User: The target is a CSD domain-containing protein from Weissella.

Target sequence: MEKLEGTVKIWNADQGFGFIELPDAQDVFVHYSGIVTPHVGDLVVGQPVTFVMVQGARGWQAAGVEPKEDGYHG

Starting minibinder: EDLIEDHGVFAADLLNYARINGVSREKREKILSELMKLMKNFFGRLKEEEEMKKLPYDEKRKILLEEMAKVAKLVEELIEEEKAKQ

Computed backbone of the complex, before any changes:
Amino acid sequence: MEKLEGTVKIWNADQGFGFIELPDAQDVFVHYSGIVTPHVGDLVVGQPVTFVMVQGARGWQAAGVEPKEDGYHG
Amino acid sequence: EDLIEDHGVFAADLLNYARINGVSREKREKILSELMKLMKNFFGRLKEEEEMKKLPYDEKRKILLEEMAKVAKLVEELIEEEKAKQ
Repeated sequence: MEKLEGTVKIWNADQGFGFIELPDAQDVFVHYSGIVTPHVGDLVVGQPVTFVMVQGARGWQAAGVEPKEDGYHG
Repeated sequence: EDLIEDHGVFAADLLNYARINGVSREKREKILSELMKLMKNFFGRLKEEEEMKKLPYDEKRKILLEEMAKVAKLVEELIEEEKAKQ
């Protein structure tokens, strides 16, 4: 699946969900279960991330979410 | 349980629908704020109200989706407003 890039726009740590802002699309939903395990605590508003979109019975959401490094090894 | 995912996926889909139909980013931000308020209220009630806690998952999901349908109706009204402008 193709990796996408975005920036964390909303992160609700109490409920474990948020939204990722994309440059050319509407904000996408991310559930904490869609974050790669070592990075579950790393998401804050403003954090650049990479992810894939998955479609389940409920619709599209982000998965495989992890922090994007500064792109040195991009 | 998947109630957070029900809300989040519905919200993202609704906002994208609004975007495709010409609703401005400013208005879509307000819609997102309303969806977040709705979620906080709903899950607050789930934690505080015994009658909500005891409901089966399907009934909880039905209540959540009915609340979100109210926001979907607001989105339809915003789309009609955009059409009325041009």

Model: All structures and binding effects discussed here are model predictions, not experimental findings.

User: What is the expected binding outcome of V9F in the binder?

Model: Probably diminished binding. In helix 1, V9 rests against target F29, R58 and G59. The candidate has no reliable pose, but a phenylalanine ring may be too large for that space. The starting design remains the parent.

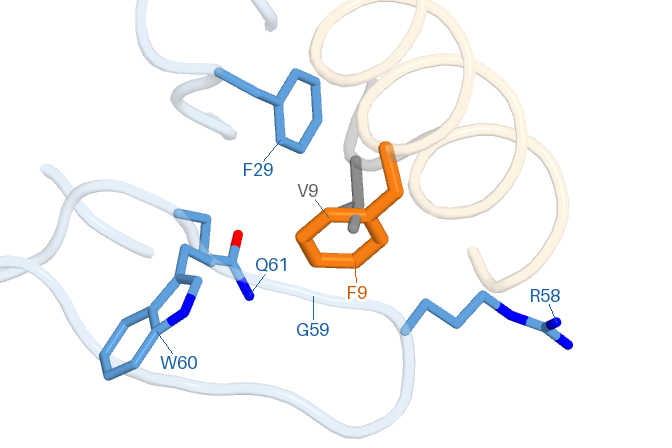
V9F, with the old side chain gray, the new one orange, and target residues including F29, R58 and G59 blue. The close-ups each come from a single predicted structure, whose polar contacts are dashed; some don't hold up in repeat predictions, and the text doesn't count them.

User: How should G8I compare with the parent?

Model: Binding is likely impaired. G8, in helix 1, only grazes target F19 and F29, and the isoleucine version cannot be placed confidently. Having no side chain may let glycine bring the helix close to those rings.

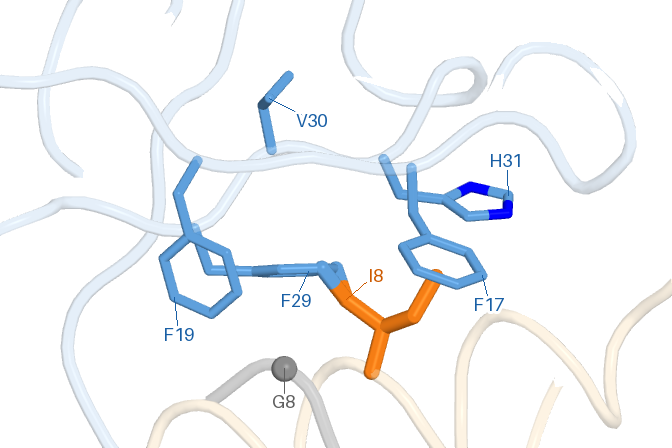
G8I beside target F17, F19, F29 and H31.

User: Is G8F with R19Y harmful or helpful?

Model: Harmful, the prediction suggests. The pair adds a ring at binder position 8 and replaces the helix 1 arginine lying against target Q26. No dependable pose emerges, and this candidate cannot separate the effects.

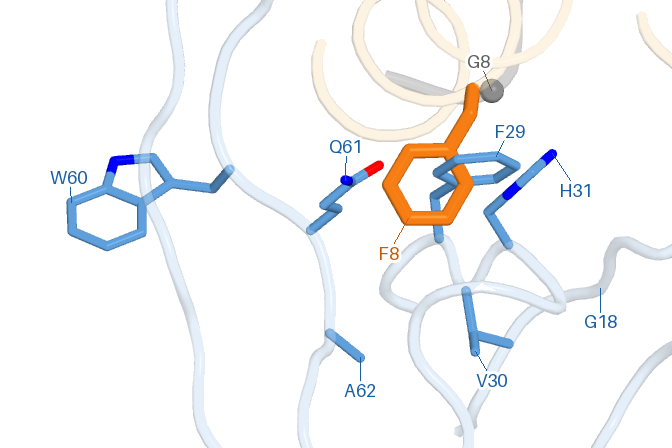
G8F overlaid on the parent's pose, near target F29, H31 and W60.

User: What's the binding verdict on R28M with K47N?

Model: Unfavorable: weaker predicted binding. In helix 2, R28 hydrogen-bonds to target Q26, while K47 brushes target Q15. Methionine lacks arginine's hydrogen-bond donors, but the new pose is uncertain and either substitution could be responsible.

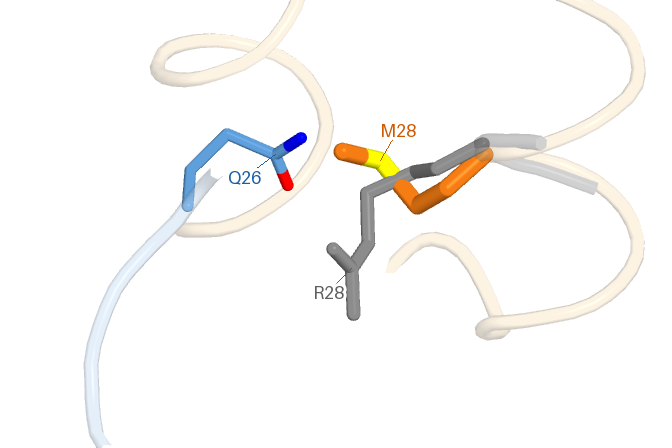
R28M overlaid on the parent's pose, beside target Q26.

User: What is expected from N16L with R28M?

Model: Probably greatly diminished binding. Binder N16 and R28 meet target Q26 from helices 1 and 2. Making both nonpolar may leave that glutamine's amide poorly matched, though there is no trustworthy pose to confirm it.

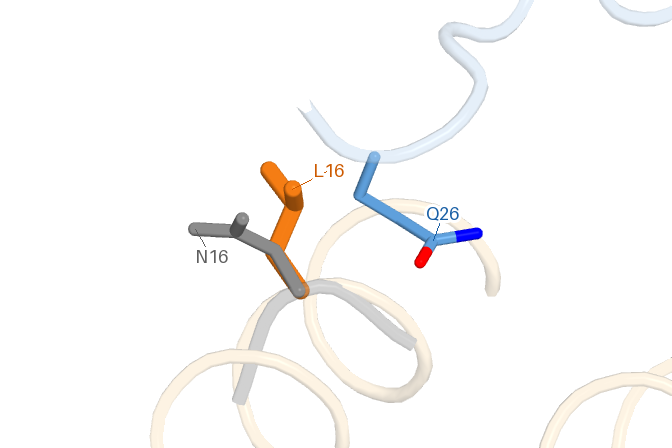
N16L overlaid on the parent's pose, beside target Q26.

User: Report the expected outcome of L32Y with M39F.

Model: Likely comparable to the parent, which is retained. In helix 2, Y32 keeps leucine's contacts with target K9 and I10 but trades target F19 for a hydrogen bond to D27. F39, like methionine, lies against target F17.

Elsewhere, binder A12 gains target F19, binder L15 and N16 shift from target Q26 to D27, and binder R28 loses its bond to Q26. The gains and losses may cancel.

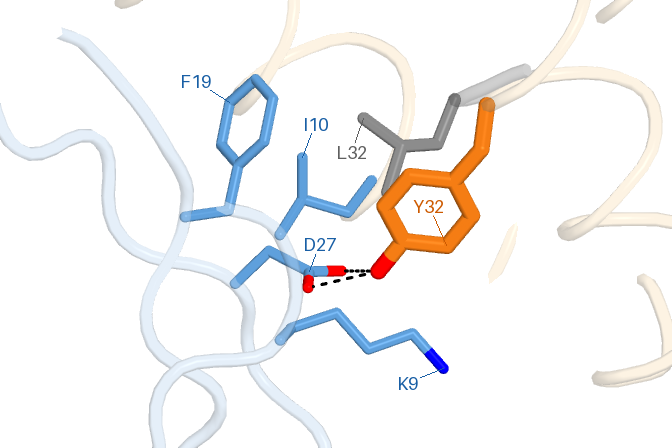
L32Y among target K9, I10, F19 and D27.

User: Does G8F alone help or harm?

Model: It is predicted to harm. Where glycine skims target F19 and F29, phenylalanine yields no convincing pose. The substitution is therefore costly even without R19Y, and together with G8I it suggests there is little room here.

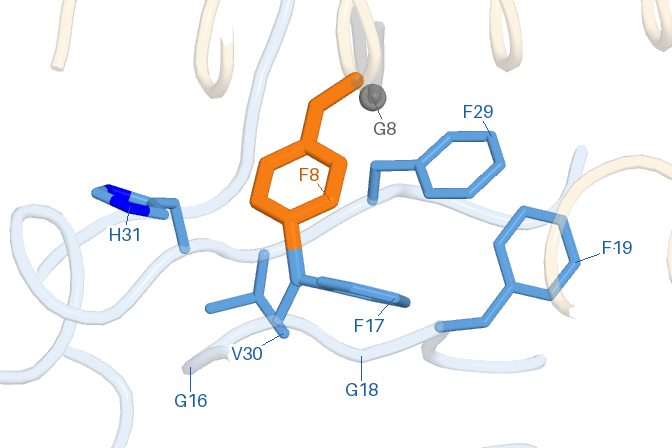
G8F near target F17, F19, F29 and H31.

User: What's the verdict on E1S with K40N?

Model: Favorable: much stronger predicted binding. Neither original residue has a steady target contact. N40, in helix 2, now hydrogen-bonds to target N12, while S1, at the binder's tip, just reaches target H31. Binder K47 gains a salt bridge to target D14, and binder I4 leaves target Q15.

Asparagine's short amide can both donate and accept hydrogen bonds, which plausibly suits N12, but neither substitution is tested alone. This candidate becomes the parent.

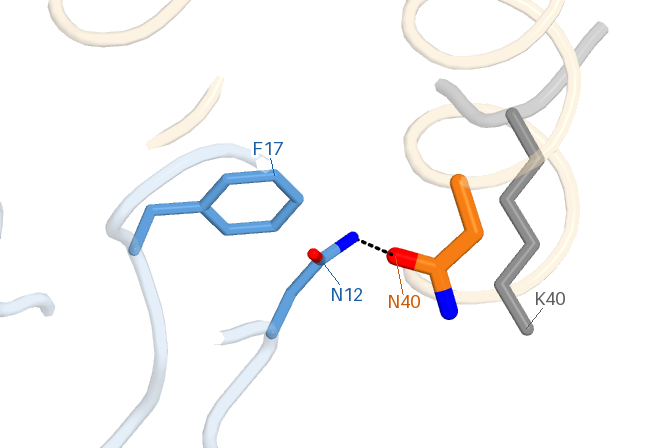
K40N beside target N12 and F17.

User: What outcome is expected for M39A?

Model: Probably diminished binding. M39, in helix 2, leans on target F17, which alanine scarcely reaches, presumably leaving the ring less covered. Binder K47 also loses its bridge to target D14, although binder I4 regains target Q15.

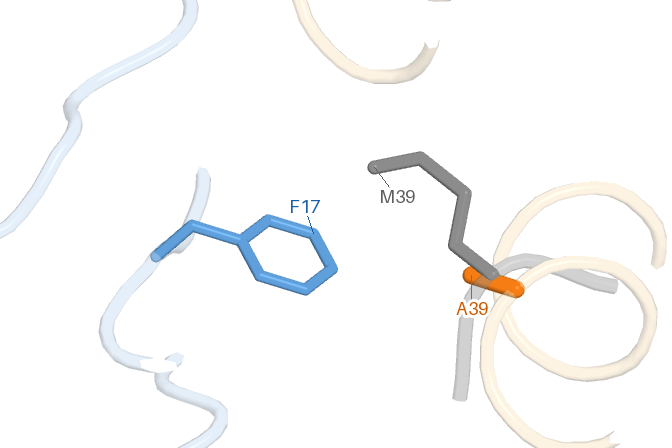
M39A beside target F17.

User: How should R28L with E29L compare with the parent?

Model: Binding is likely severely impaired. These helix 2 residues supply a hydrogen bond to target Q26 and a salt bridge to target K9, respectively. Leucine side chains can make neither, which may explain the loss, but the pose is unresolved and each substitution's share is unknown.

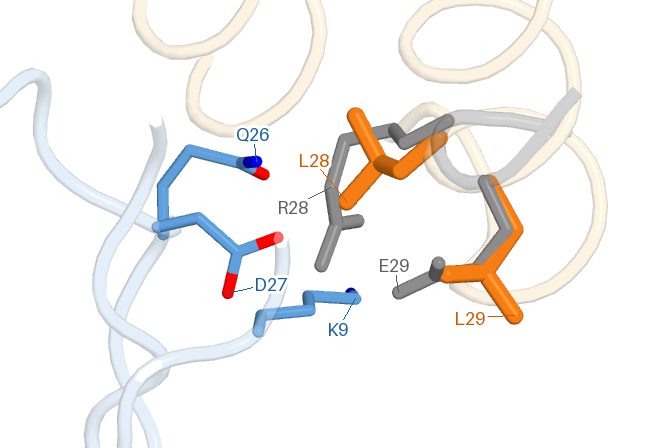
R28L and E29L overlaid on the parent's pose, with target K9, Q26 and D27.

User: Is L32D harmful or helpful?

Model: Very harmful, by prediction. Binder L32 nestles against target K9, I10 and F19, and no reliable pose survives the substitution. Aspartate would probably bury a charge on a largely nonpolar patch, near the target's own acidic D27.

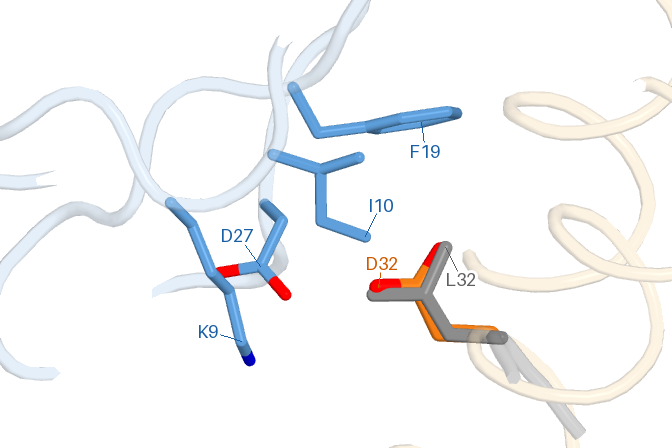
L32D overlaid on the parent's pose, among target K9, I10, F19 and D27.

User: What's the binding verdict on Y17K?

Model: Favorable: stronger predicted binding. Neither tyrosine nor lysine at this helix 1 position touches the target consistently, so the contacts do not explain the gain. Y17K joins E1S and K40N in the parent.

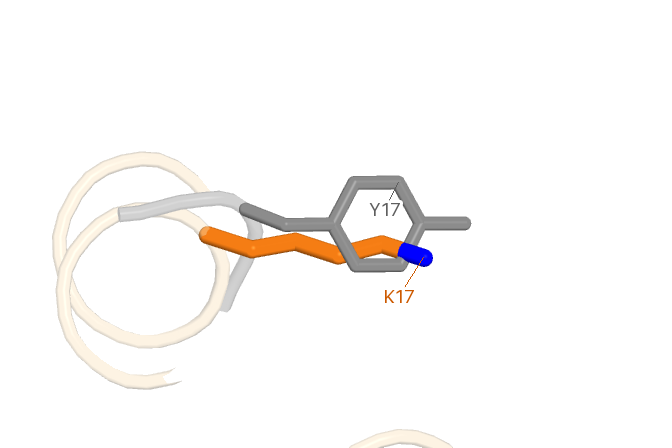
Y17K, with no target residue close enough to be drawn.

User: What is the expected outcome of V9D?

Model: Probably much diminished binding. In this parent, V9 sits against target R58, G59 and Q61. Aspartate contacts the target loop and hydrogen-bonds to its backbone at A57, R58 and G59. However, binder D2 loses its salt bridge to target R58, and binder E5 loses target F29 and R58. The new bonds seemingly cannot repay that disruption.

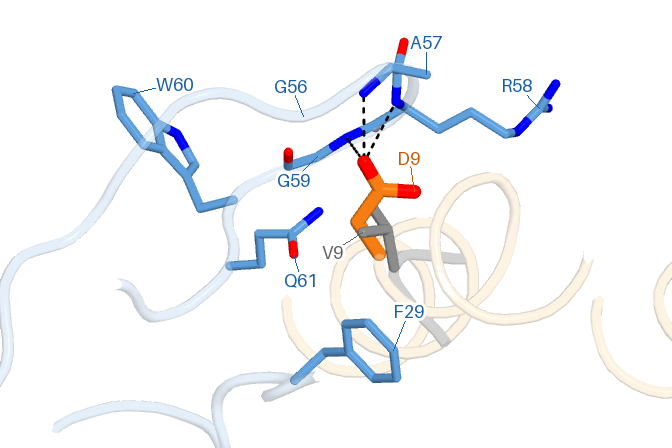
V9D beside target G56, A57, R58 and G59.

User: Report the expected outcome of L15F relative to the parent.

Model: Likely greatly impaired. L15, in helix 1, fits against target D27, whereas phenylalanine hardly meets it. Binder I4 picks up target F29. The rigid ring may fit poorly, though these small shifts do not fully explain so large a loss.

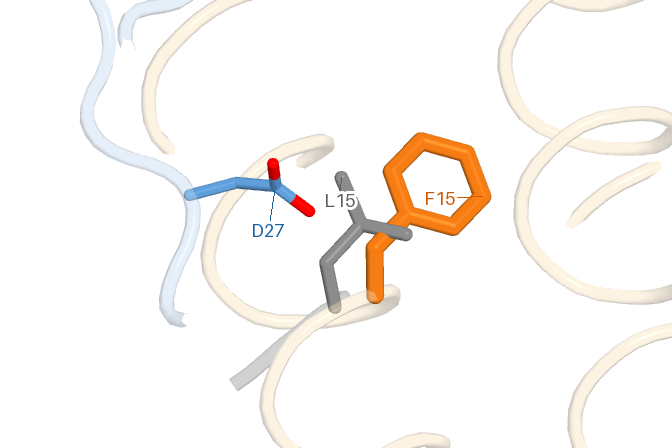
L15F beside target D27.

User: Does R25Y help or harm?

Model: It is predicted to do substantial harm. R25, in helix 2, forms a salt bridge with target E21 despite the nearby positive charge of target K9. Tyrosine offers E21 only a hydrogen bond, suggesting that the charge pairing outweighs the repulsion. Among other shifts, binder K47 loses target D14 and binder L15 moves from target D27 to Q26.

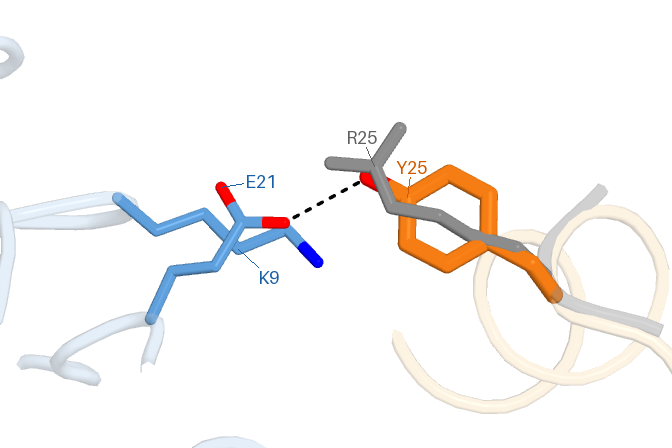
R25Y with target K9 and E21.

User: What's the verdict on G8N with L32F?

Model: Unfavorable: much weaker predicted binding. Binder G8 lies at the edge of target F19 and F29, and binder L32 contacts target K9 and F19. The candidate's placement is uncertain. Crowding at position 8 would fit the earlier results, but L32F may contribute.

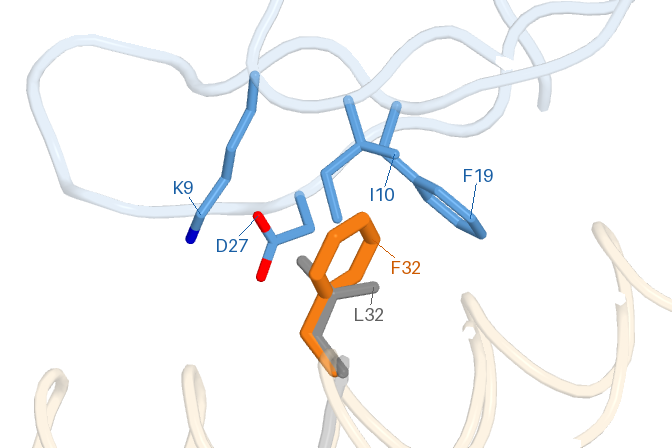
L32F overlaid on the parent's pose, among target K9, I10, F19 and D27.

User: What is expected from I4L with G8V?

Model: Probably sharply diminished binding. Binder I4 rests on target F17 and H31, one helical turn from binder G8. No clear pose emerges. Valine may crowd target F19 and F29, although its effect cannot be separated from leucine's altered branching.

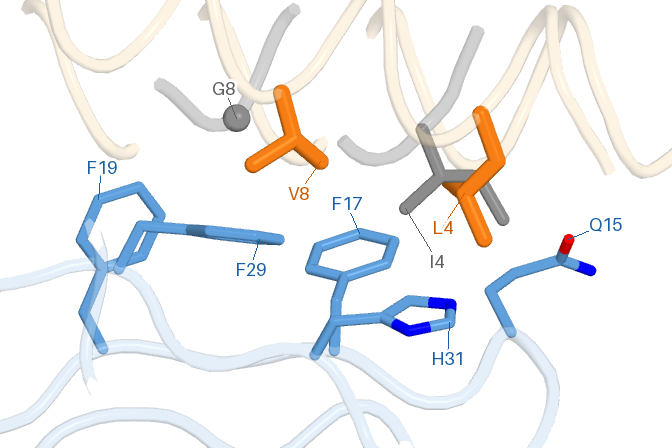
I4L and G8V near target F17, F19, F29 and H31.

User: How should I4T with E5I compare with the parent?

Model: Binding is likely impaired. In helix 1, the smaller T4 keeps target F17 but loses H31. I5 preserves glutamate's packing against target F29, H31 and R58, but not its hydrogen bond to Q61.

Binder M36 and K47 also lose target F19 and D14, respectively, while binder V9 gains target F29 and binder Y57 bonds to target R58. The losses seem to dominate, with neither substitution isolated.

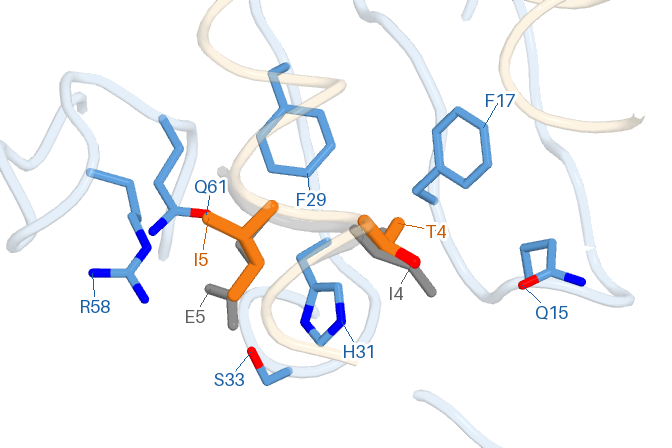
I4T and E5I with target F17, F29, H31, R58 and Q61.

User: Is R28V harmful or helpful?

Model: Harmful, according to the prediction. In this parent, R28 only grazes target A25, and valine only grazes target D27, so contacts explain little. Arginine may suit the acidic surroundings, and it generally favors a helix more than valine does.

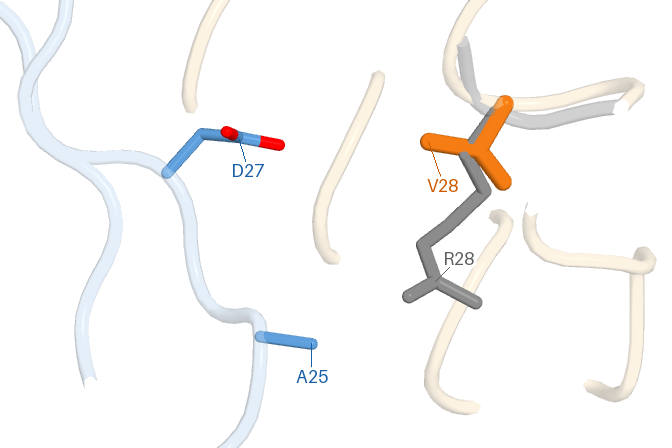
R28V near target A25 and D27.

User: Which design comes out best overall?

Model: The one carrying E1S, Y17K and K40N. It is predicted to bind far better than the start, with a confidently modelled interface.

Final sequence: SDLIEDHGVFAADLLNKARINGVSREKREKILSELMKLMNNFFGRLKEEEEMKKLPYDEKRKILLEEMAKVAKLVEELIEEEKAKQ

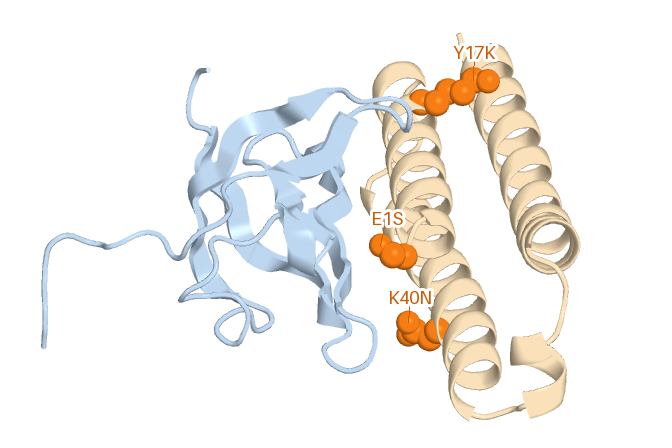
The final complex, with the target pale blue, the binder pale orange, and side chains that differ from the start as orange spheres.

User: What does this target want from a binder?

Model: The predictions favor nonpolar side chains over the target's aromatic strands: binder I4, M36 and M39 on target F17, and binder A11, A12, L32 and M36 on target F19. They also favor glycine at binder position 8, compact valine at 9 against the target's R58 loop, and leucine at 15.

Around that core, they favor matched polar partners. Binder D2 and D6 pair with target R58, binder R25 with target E21, binder E29 with target K9, and binder K47 with target D14. Binder E5, N16 and N40 hydrogen-bond to target Q61, the D27 backbone and N12, respectively, though none is tested alone. Binder K17 and R28 are preferred despite little or no contact.

The predictions argue against adding bulk at binder position 8, placing phenylalanine at 9 or 15, putting aspartate at 9 or 32, trimming 39 to alanine, or replacing the charged rim residues with neutral ones.